# Substitutions in an antibody Fv against a bacterial YdhG-like domain-containing protein

Target, a bacterial YdhG-like domain-containing protein: MGAGRVGSFDDLMREVESSNVVSVARNLREVILEGLPGAVEVVRLGEGAASYGVGPKKMSDCHVYVMPHAHYVNLGFYFGARLPDPYGMLEGSGKRLRHIKVRSVVVARSKPVKALIAAGLEERRLALGFTSPG

Starting Fv, with heavy (H:) and light (L:) chains each numbered sequentially and target residues left unprefixed: VH: QVQLQQPGAELVKPGASVKLSCKASGYTFTSYAMHWVKQRPGRGLEWIGRIIPKKDNTKYNEKFKSKATLTVDKPSSTAYMQLSSLTSEDSAVYYCARGDDPNPNDLHYWGQGTTVTVSS VL: QAVVTQESALTTSPGETVTLTCRSSTGINSWTDYVNWVQEKPDHLFTGLIGGDSNRMPGVPARFSGSLIGNKAALTITGAQTEDEAIYFCALDKDGDLVFGGGTKLTVL

Here is the predicted structure of the unmutated complex.
């Protein structure tokens, strides 16, 4: 693997000091897996993030990542620049990446967050030819 | 306790503009979206749009994009809606309503509305 | 363009269970769309009742409940009271746009 340290989600959580941040991250993971039950999870300890997608390749297969910080979790979208943002939630100015900062379990499980995750997955499926659009 | 204060009435002439106010109290103004809703008798409710005060970010119902402009004054915790080029179709009651968390389009608290009468 | 449909009027009696419905011509995506319910009493007194399809807002009596099953949202009043006589609107959030139903006038006799 050329991607640095890989581990489990529990390994990633052990590096997080805030119990609230752990709870938010675990709830985001659950929501992501509810939206794609067969999601490929790659926990990238060197980057401090867990990525999710239809396959393991970060910049082709993954629609979303979970990156804990001291007081919030970044819910990131590898192709976020292509996504609709009807609630004005997406942050970032890069070519592809966008993220939102999630500070509570209530937000992590909210419909606006679920809508962004679903949009991210749909964008990747269409780009990779997995789901018939019609 | 959350309160949204609106003036009771505005009488305006066709072709003019009016700027409606909604003064918020009892919560952190910049933490919640503010929505505007139109009510005409027998016509139900129409969503006009919303503004996110923290980012000065707006979204409009397409029907109202050329009619309404939403702004805020953060120091006074006041949201504004300007209606332009008024016609009799603009005679209505206009409400501000605060969105909720985590669902910004859940209209939790409402003002009592401003009755706008467009009269020649 | 979505059209949100509610019963125009319903009549119930104190103590009875009544269900108000809300349907969209373009469907309701249970994962991404959500419905809230508001009550209008005289004179233009609007109060939010239910948000996020089923979450009772603070101060709302427990007799009010909300659900979203398939393409139909519902507001149920279990044990209606005379003070529940009002107009009830559903509001559908679809892609950040709100669309109101026409409102249901509930009479409690």

Every structure and binding outcome described here was predicted by computation rather than measured.

## Round 1: H:proline 102 to leucine, H:asparagine 103 to threonine, L:threonine 32 to serine

The calculation strongly disfavored these substitutions relative to the starting design. In CDR-H3, H:Pro102 had rested against Val106, Val107 and Ser110, while H:Asn103 grazed Ser110, Lys111 and Pro112. In CDR-L1, L:Thr32 had contacted Ala115. The variant could not be placed reliably on the target, and no single substitution could be blamed.

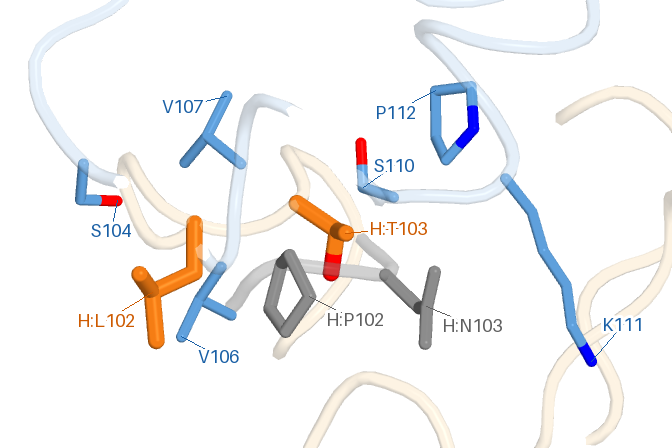
H:proline 102 to leucine and H:asparagine 103 to threonine near Val106, Val107 and Ser110, with old side chains gray, new ones orange and target residues blue. Each close-up shows one of several predicted models, with close polar atoms joined by dashes; a bond that most other predictions lack is treated as absent in the text.

## Round 2: H:proline 102 to tryptophan, L:threonine 32 to tryptophan, L:aspartate 53 to glutamate

This combination was strongly disfavored, and its binding mode remained uncertain. Bulky rings replaced compact side chains facing Val106, Val107 and Ala115, and the CDR-L2 acid that had formed a salt bridge with Lys111 was lengthened. Crowding was a plausible but untested explanation.

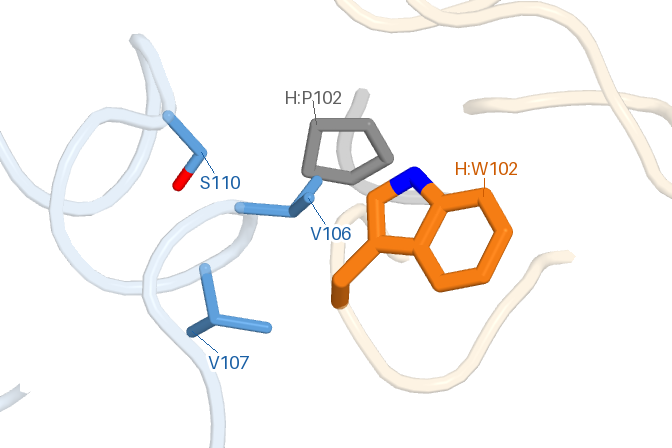
H:proline 102 to tryptophan beside Val106, Val107 and Ser110.

## Round 3: L:threonine 32 to asparagine, L:glycine 96 to glutamine

The pair was strongly disfavored by the calculation, which gave no dependable complex. L:Gly96 in CDR-L3 had lain at the edge of Pro86 and Tyr87, where an added side chain may not have fitted. Alternatively, a polar amide may have suited Ala115 less well than L:Thr32 had. The starting sequence remained the working design.

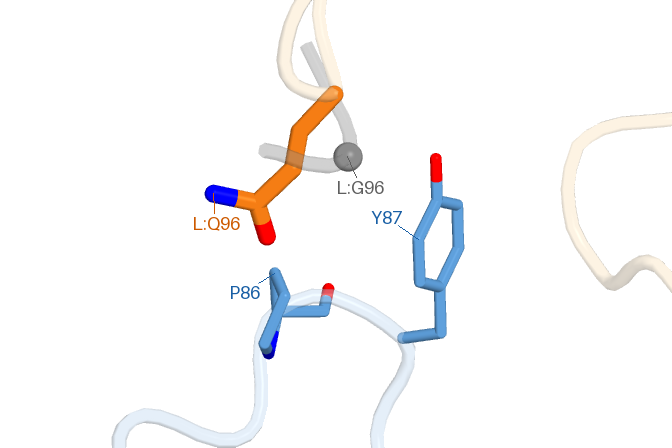
L:glycine 96 to glutamine near Pro86 and Tyr87.

## Round 4: L:tyrosine 34 to threonine

Threonine at this CDR-L1 position was favored by the calculation and entered the working design. L:Tyr34 had leaned against Lys111 and Pro112, whereas L:Thr34 only brushed Lys111. The reduced contact did not itself explain the gain, although removing the ring may have let neighboring loops settle more comfortably.

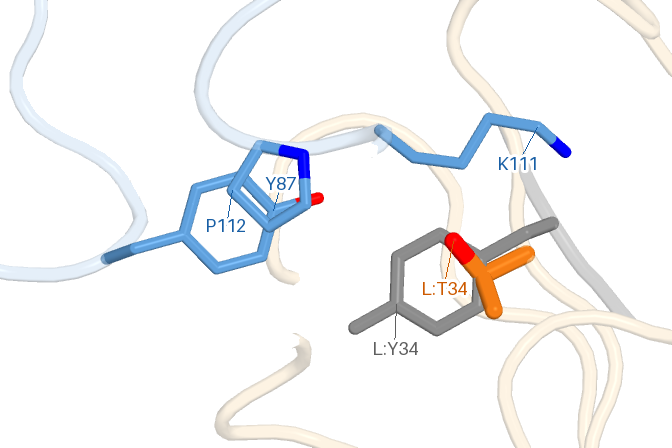
L:tyrosine 34 to threonine with Tyr87, Lys111 and Pro112.

## Round 5: L:tryptophan 31 to leucine

Leucine was strongly disfavored and was not kept. L:Trp31 had spanned helical target residues Val31, Glu34, Gly35 and Lys114, while L:Leu31 made only glancing contact with Lys111 and Lys114. Glycine leaves room for a flat ring to lie close to a helix, which suggested that the indole's breadth mattered beyond its hydrophobicity.

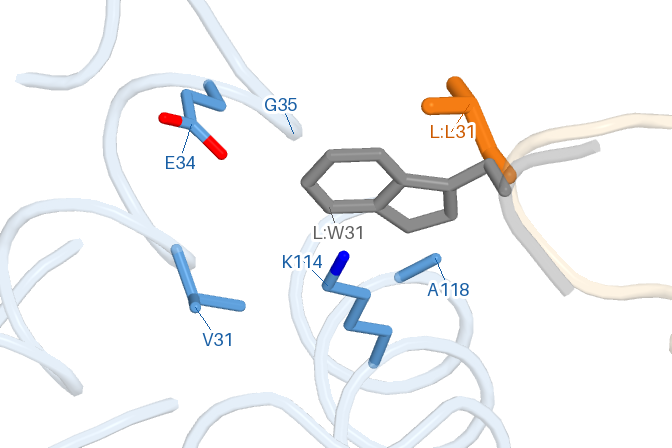
L:tryptophan 31 to leucine near Val31, Glu34, Gly35 and Lys114.

## Round 6: H:tyrosine 32 to histidine, L:threonine 32 to valine

The calculation was essentially indifferent to this pair, so the working design stood. Neither residue at H:32 in CDR-H1 touched the target consistently. L:Val32, with a methyl in place of threonine's hydroxyl, kept the Ala115 contact and added Lys114, without a net benefit in this pairing.

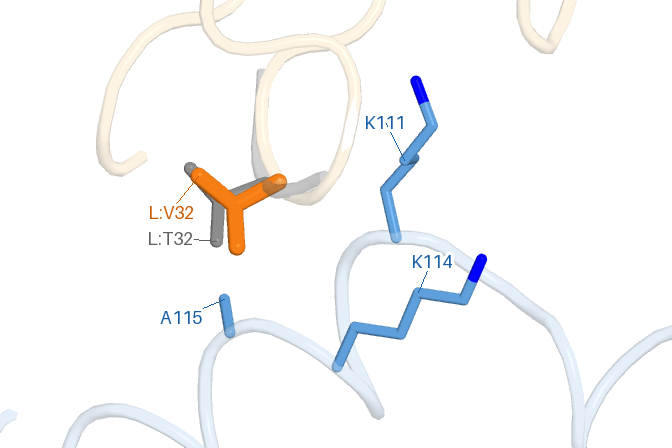
L:threonine 32 to valine beside Lys114 and Ala115.

## Round 7: H:proline 102 to alanine, L:serine 30 to threonine, L:tryptophan 31 to tyrosine

Together these were disfavored by the calculation and set aside. H:Ala102 retained Val107 but lost Val106 and Ser110, and L:Tyr31 retained Gly35 and Lys114 but lost Val31 and Glu34. L:Thr30 preserved the backbone hydrogen bond to Lys111. A new H:Lys55 salt bridge with Asp85 and an H:Pro104 contact with Met89 apparently did not compensate for the thinner packing.

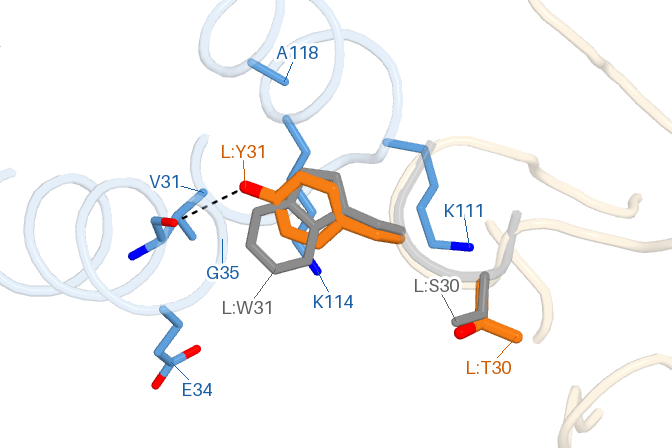
L:tryptophan 31 to tyrosine and L:serine 30 to threonine near Val31, Glu34, Gly35, Lys111 and Lys114.

## Round 8: H:asparagine 103 to aspartate

The calculation strongly disfavored aspartate, and asparagine stayed. H:Asn103 had only skimmed Ser110, Lys111 and Pro112, while H:Asp103 sat against Pro112. These contacts did not account for so large an effect. Possibly the new charge was partly buried without a partner, or CDR-H3 needed the amide to hold its shape.

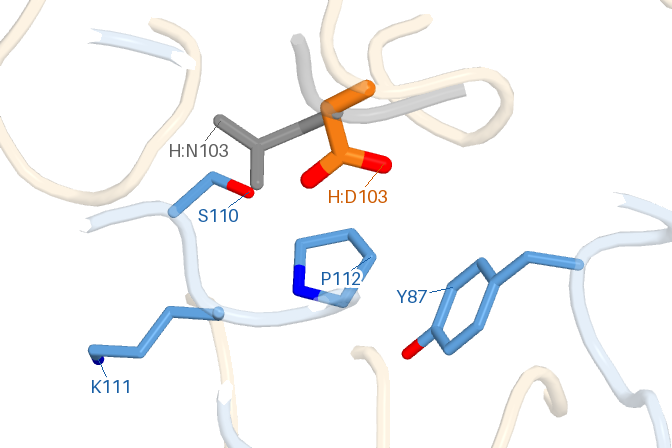
H:asparagine 103 to aspartate near Ser110, Lys111 and Pro112.

## Round 9: L:tryptophan 31 to aspartate

This substitution was disfavored and discarded. L:Asp31 gave up the packing on Val31, Glu34, Gly35 and Lys114 and merely grazed Lys111, and L:Thr32 lost Ala115. Salt bridges appeared from H:Lys54 to Glu91 and from H:Lys55 to Asp85, but evidently could not make up for the missing ring.

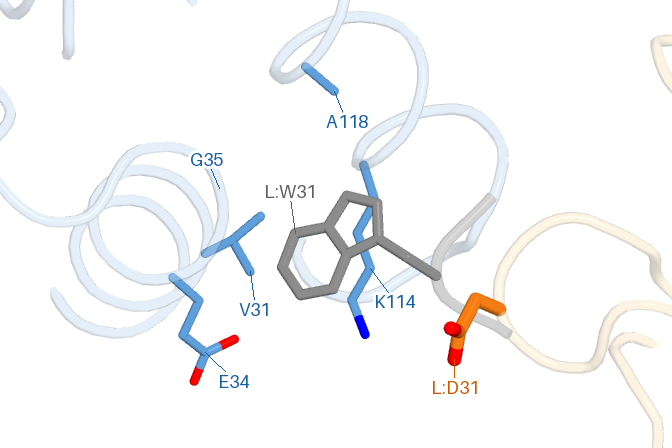
L:tryptophan 31 to aspartate near Val31, Glu34, Gly35 and Lys114.

## Round 10: H:aspartate 100 to asparagine, L:aspartate 95 to threonine

The calculation favored this pair, and both joined the working design. Position H:100 had no persistent target contact before or after. In CDR-L3, L:Thr95 stayed in marginal contact with Pro86 and Tyr87 and also brushed Ala115. The contacts explained little; removing negative charge near a largely nonpolar surface may have helped, but neither substitution was tested alone.

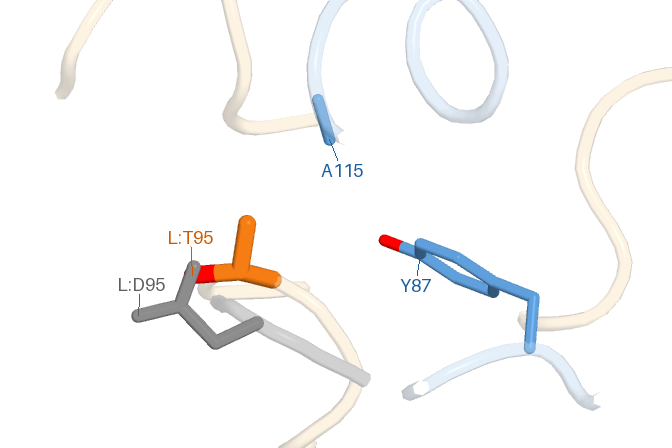
L:aspartate 95 to threonine near Tyr87 and Ala115.

## Round 11: H:asparagine 105 to tyrosine, L:threonine 32 to valine, L:aspartate 33 to glutamate

Favored by the calculation, all three were carried forward. H:Tyr105 contacted Tyr87 as asparagine had, but offered an aromatic face. L:Val32 again reached Lys114 as well as Ala115, and L:Glu33 kept the backbone hydrogen bond to Lys111. Valine had brought no net gain in round 6, hinting that the other substitutions contributed, although their shares were unresolved.

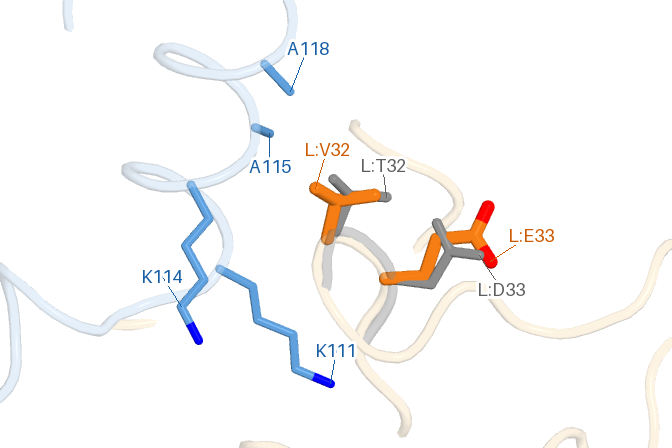
L:threonine 32 to valine and L:aspartate 33 to glutamate near Lys111, Lys114 and Ala115.

## Round 12: H:arginine 50 to leucine, H:lysine 59 to glutamate, H:tyrosine 105 to glutamine

This set was strongly disfavored and was not adopted. In CDR-H2, H:Arg50 had hydrogen-bonded to the Pro86 backbone, which leucine's side chain could not do. H:Glu59 still contacted Pro86 and H:Gln105 still contacted Tyr87. H:Ile52 shifted from Gly88 to Tyr87, while H:Lys55 settled against Gly88. The lost bond, the charge reversal near Asp85 and the lost ring could each have contributed.

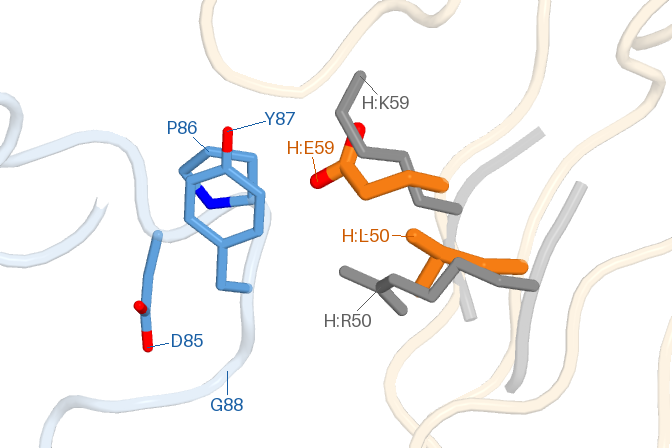
H:arginine 50 to leucine and H:lysine 59 to glutamate beside Asp85, Pro86, Tyr87 and Gly88.

## Round 13: H:arginine 50 to glutamine

Glutamine was disfavored by the calculation, so arginine was retained. The hydrogen bond to the Pro86 backbone survived, and H:Lys55 gained packing on Gly88. However, H:Ile52 lost Gly88, H:Pro102 lost Val107, and L:Gly96 lost a backbone hydrogen bond to Tyr87. Arginine's length or charge therefore seemed to support the surrounding fit.

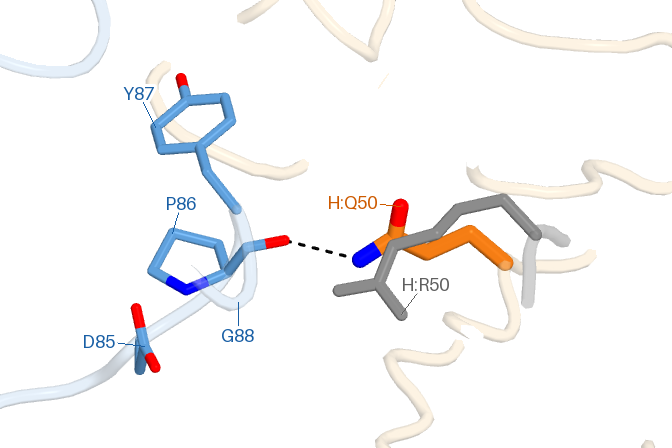
H:arginine 50 to glutamine beside Asp85, Pro86, Tyr87 and Gly88.

## Round 14: H:arginine 50 to asparagine

The calculation disfavored asparagine too, leaving the working design unchanged. H:Asn50, probably too short to reach the Pro86 backbone, had no lasting target contact. Together with round 13, this suggested that a neutral amide could not replace the long, positive side chain, whether or not it formed the bond.

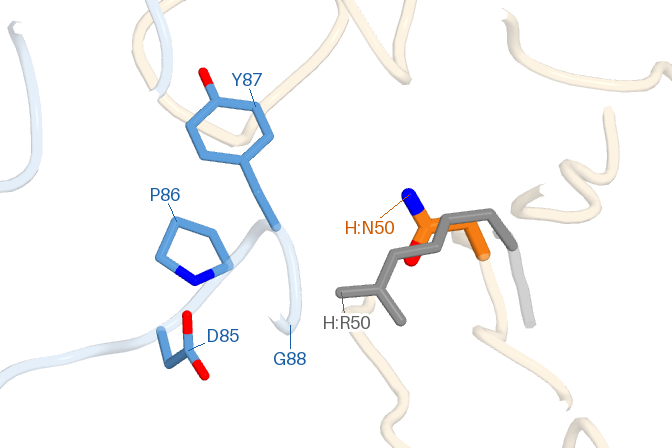
H:arginine 50 to asparagine beside Asp85, Pro86, Tyr87 and Gly88.

## Round 15: H:proline 102 to tyrosine, L:tryptophan 31 to asparagine

These substitutions were strongly disfavored and dropped. H:Tyr102 kept Val106 and Val107 but lost Ser110. L:Asn31 only grazed Lys111, forfeiting tryptophan's broad packing and the hydrogen bond it had by then formed with Glu34. L:Val32 also lost Lys114, and H:Ile52 lost Gly88, while H:Lys55 paired with Asp85 and H:Asn103 moved against Pro112. Earlier rounds implicated the missing indole, without clearing H:Tyr102.

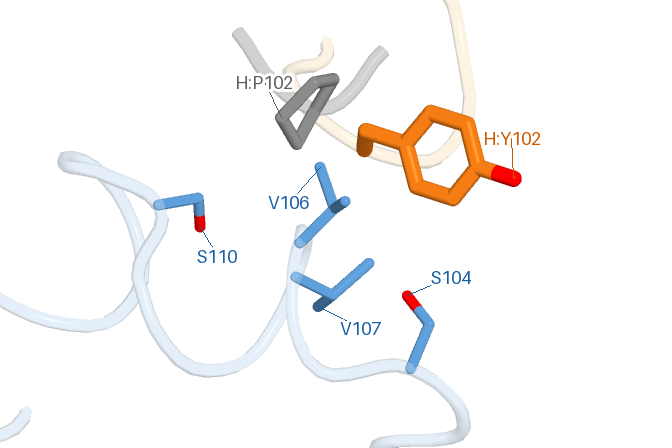
H:proline 102 to tyrosine beside Val106, Val107 and Ser110.

## Round 16: L:threonine 34 to tyrosine, L:aspartate 53 to threonine, L:threonine 95 to glycine

The calculation strongly disfavored this combination and found no trustworthy binding mode, so it was not kept. It reversed the favored substitution of round 4, removed the acid paired with Lys111, and deleted a side chain bordering Pro86, Tyr87 and Ala115. Losing the salt bridge was a plausible cause, but was not isolated.

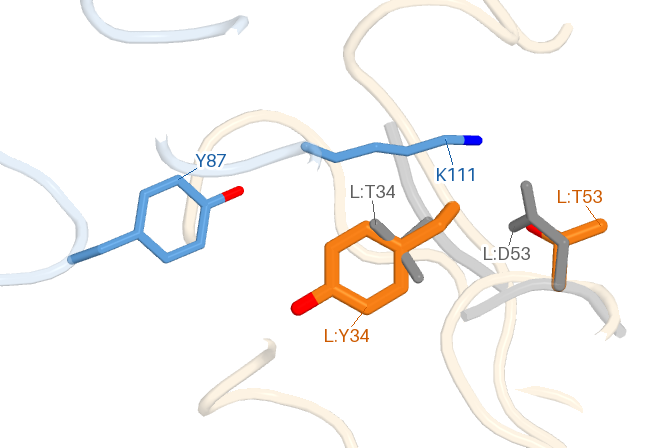
L:threonine 34 to tyrosine and L:aspartate 53 to threonine near Tyr87 and Lys111.

## The resulting design

The best design was that of round 11, carrying H:Asn100, H:Tyr105, L:Val32, L:Glu33, L:Thr34 and L:Thr95. The calculation strongly favored it over the start and modelled its interface with confidence.

Final sequence: VH: QVQLQQPGAELVKPGASVKLSCKASGYTFTSYAMHWVKQRPGRGLEWIGRIIPKKDNTKYNEKFKSKATLTVDKPSSTAYMQLSSLTSEDSAVYYCARGNDPNPYDLHYWGQGTTVTVSS VL: QAVVTQESALTTSPGETVTLTCRSSTGINSWVETVNWVQEKPDHLFTGLIGGDSNRMPGVPARFSGSLIGNKAALTITGAQTEDEAIYFCALDKTGDLVFGGGTKLTVL

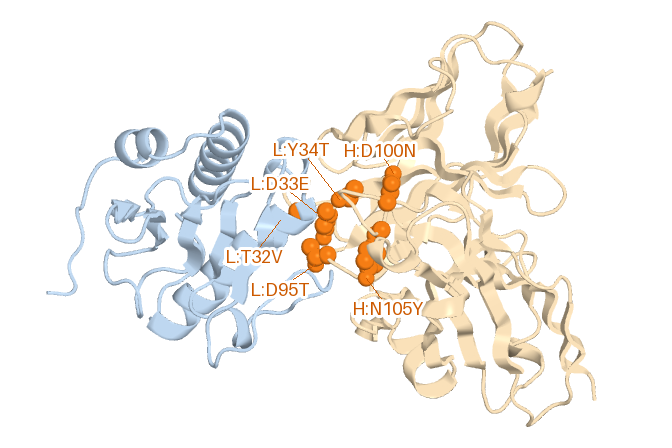
The final complex, with the target pale blue, the binder pale orange and side chains that differ from the start as orange spheres.

## What the predictions favored on this target

On the helical surface, the predictions favored a broad indole at L:31 over Val31, Glu34, Gly35 and Lys114, with compact valine or threonine at L:32 against Ala115. Lys111 was held by an acid at L:53 and by the backbones of L:30 and L:33, with threonine preferred to tyrosine at nearby L:34. Proline at H:102 covered Val106, Val107 and Ser110.

At the target loop, the predictions favored long, positive H:Arg50 bonding to the Pro86 backbone. H:Lys59 lay against Pro86, H:Ile52 against Gly88, and H:Lys55 bonded to the backbones of Gly88 and Leu90. Tyr87 was enclosed by H:Pro104 and H:Tyr105 and hydrogen-bonded by L:Asp93 and the L:Gly96 backbone. Neutral residues at H:100 and L:95 were favored as a pair.

The clearest changes to avoid, according to the predictions, were smaller residues at L:31, neutral amides at H:50 and aspartate at H:103. Replacements of H:Pro102, L:Asp53 and L:Gly96 were also disfavored, though only tested in combinations. New salt bridges to Asp85 or Glu91 never rescued a design that had lost the tryptophan's packing.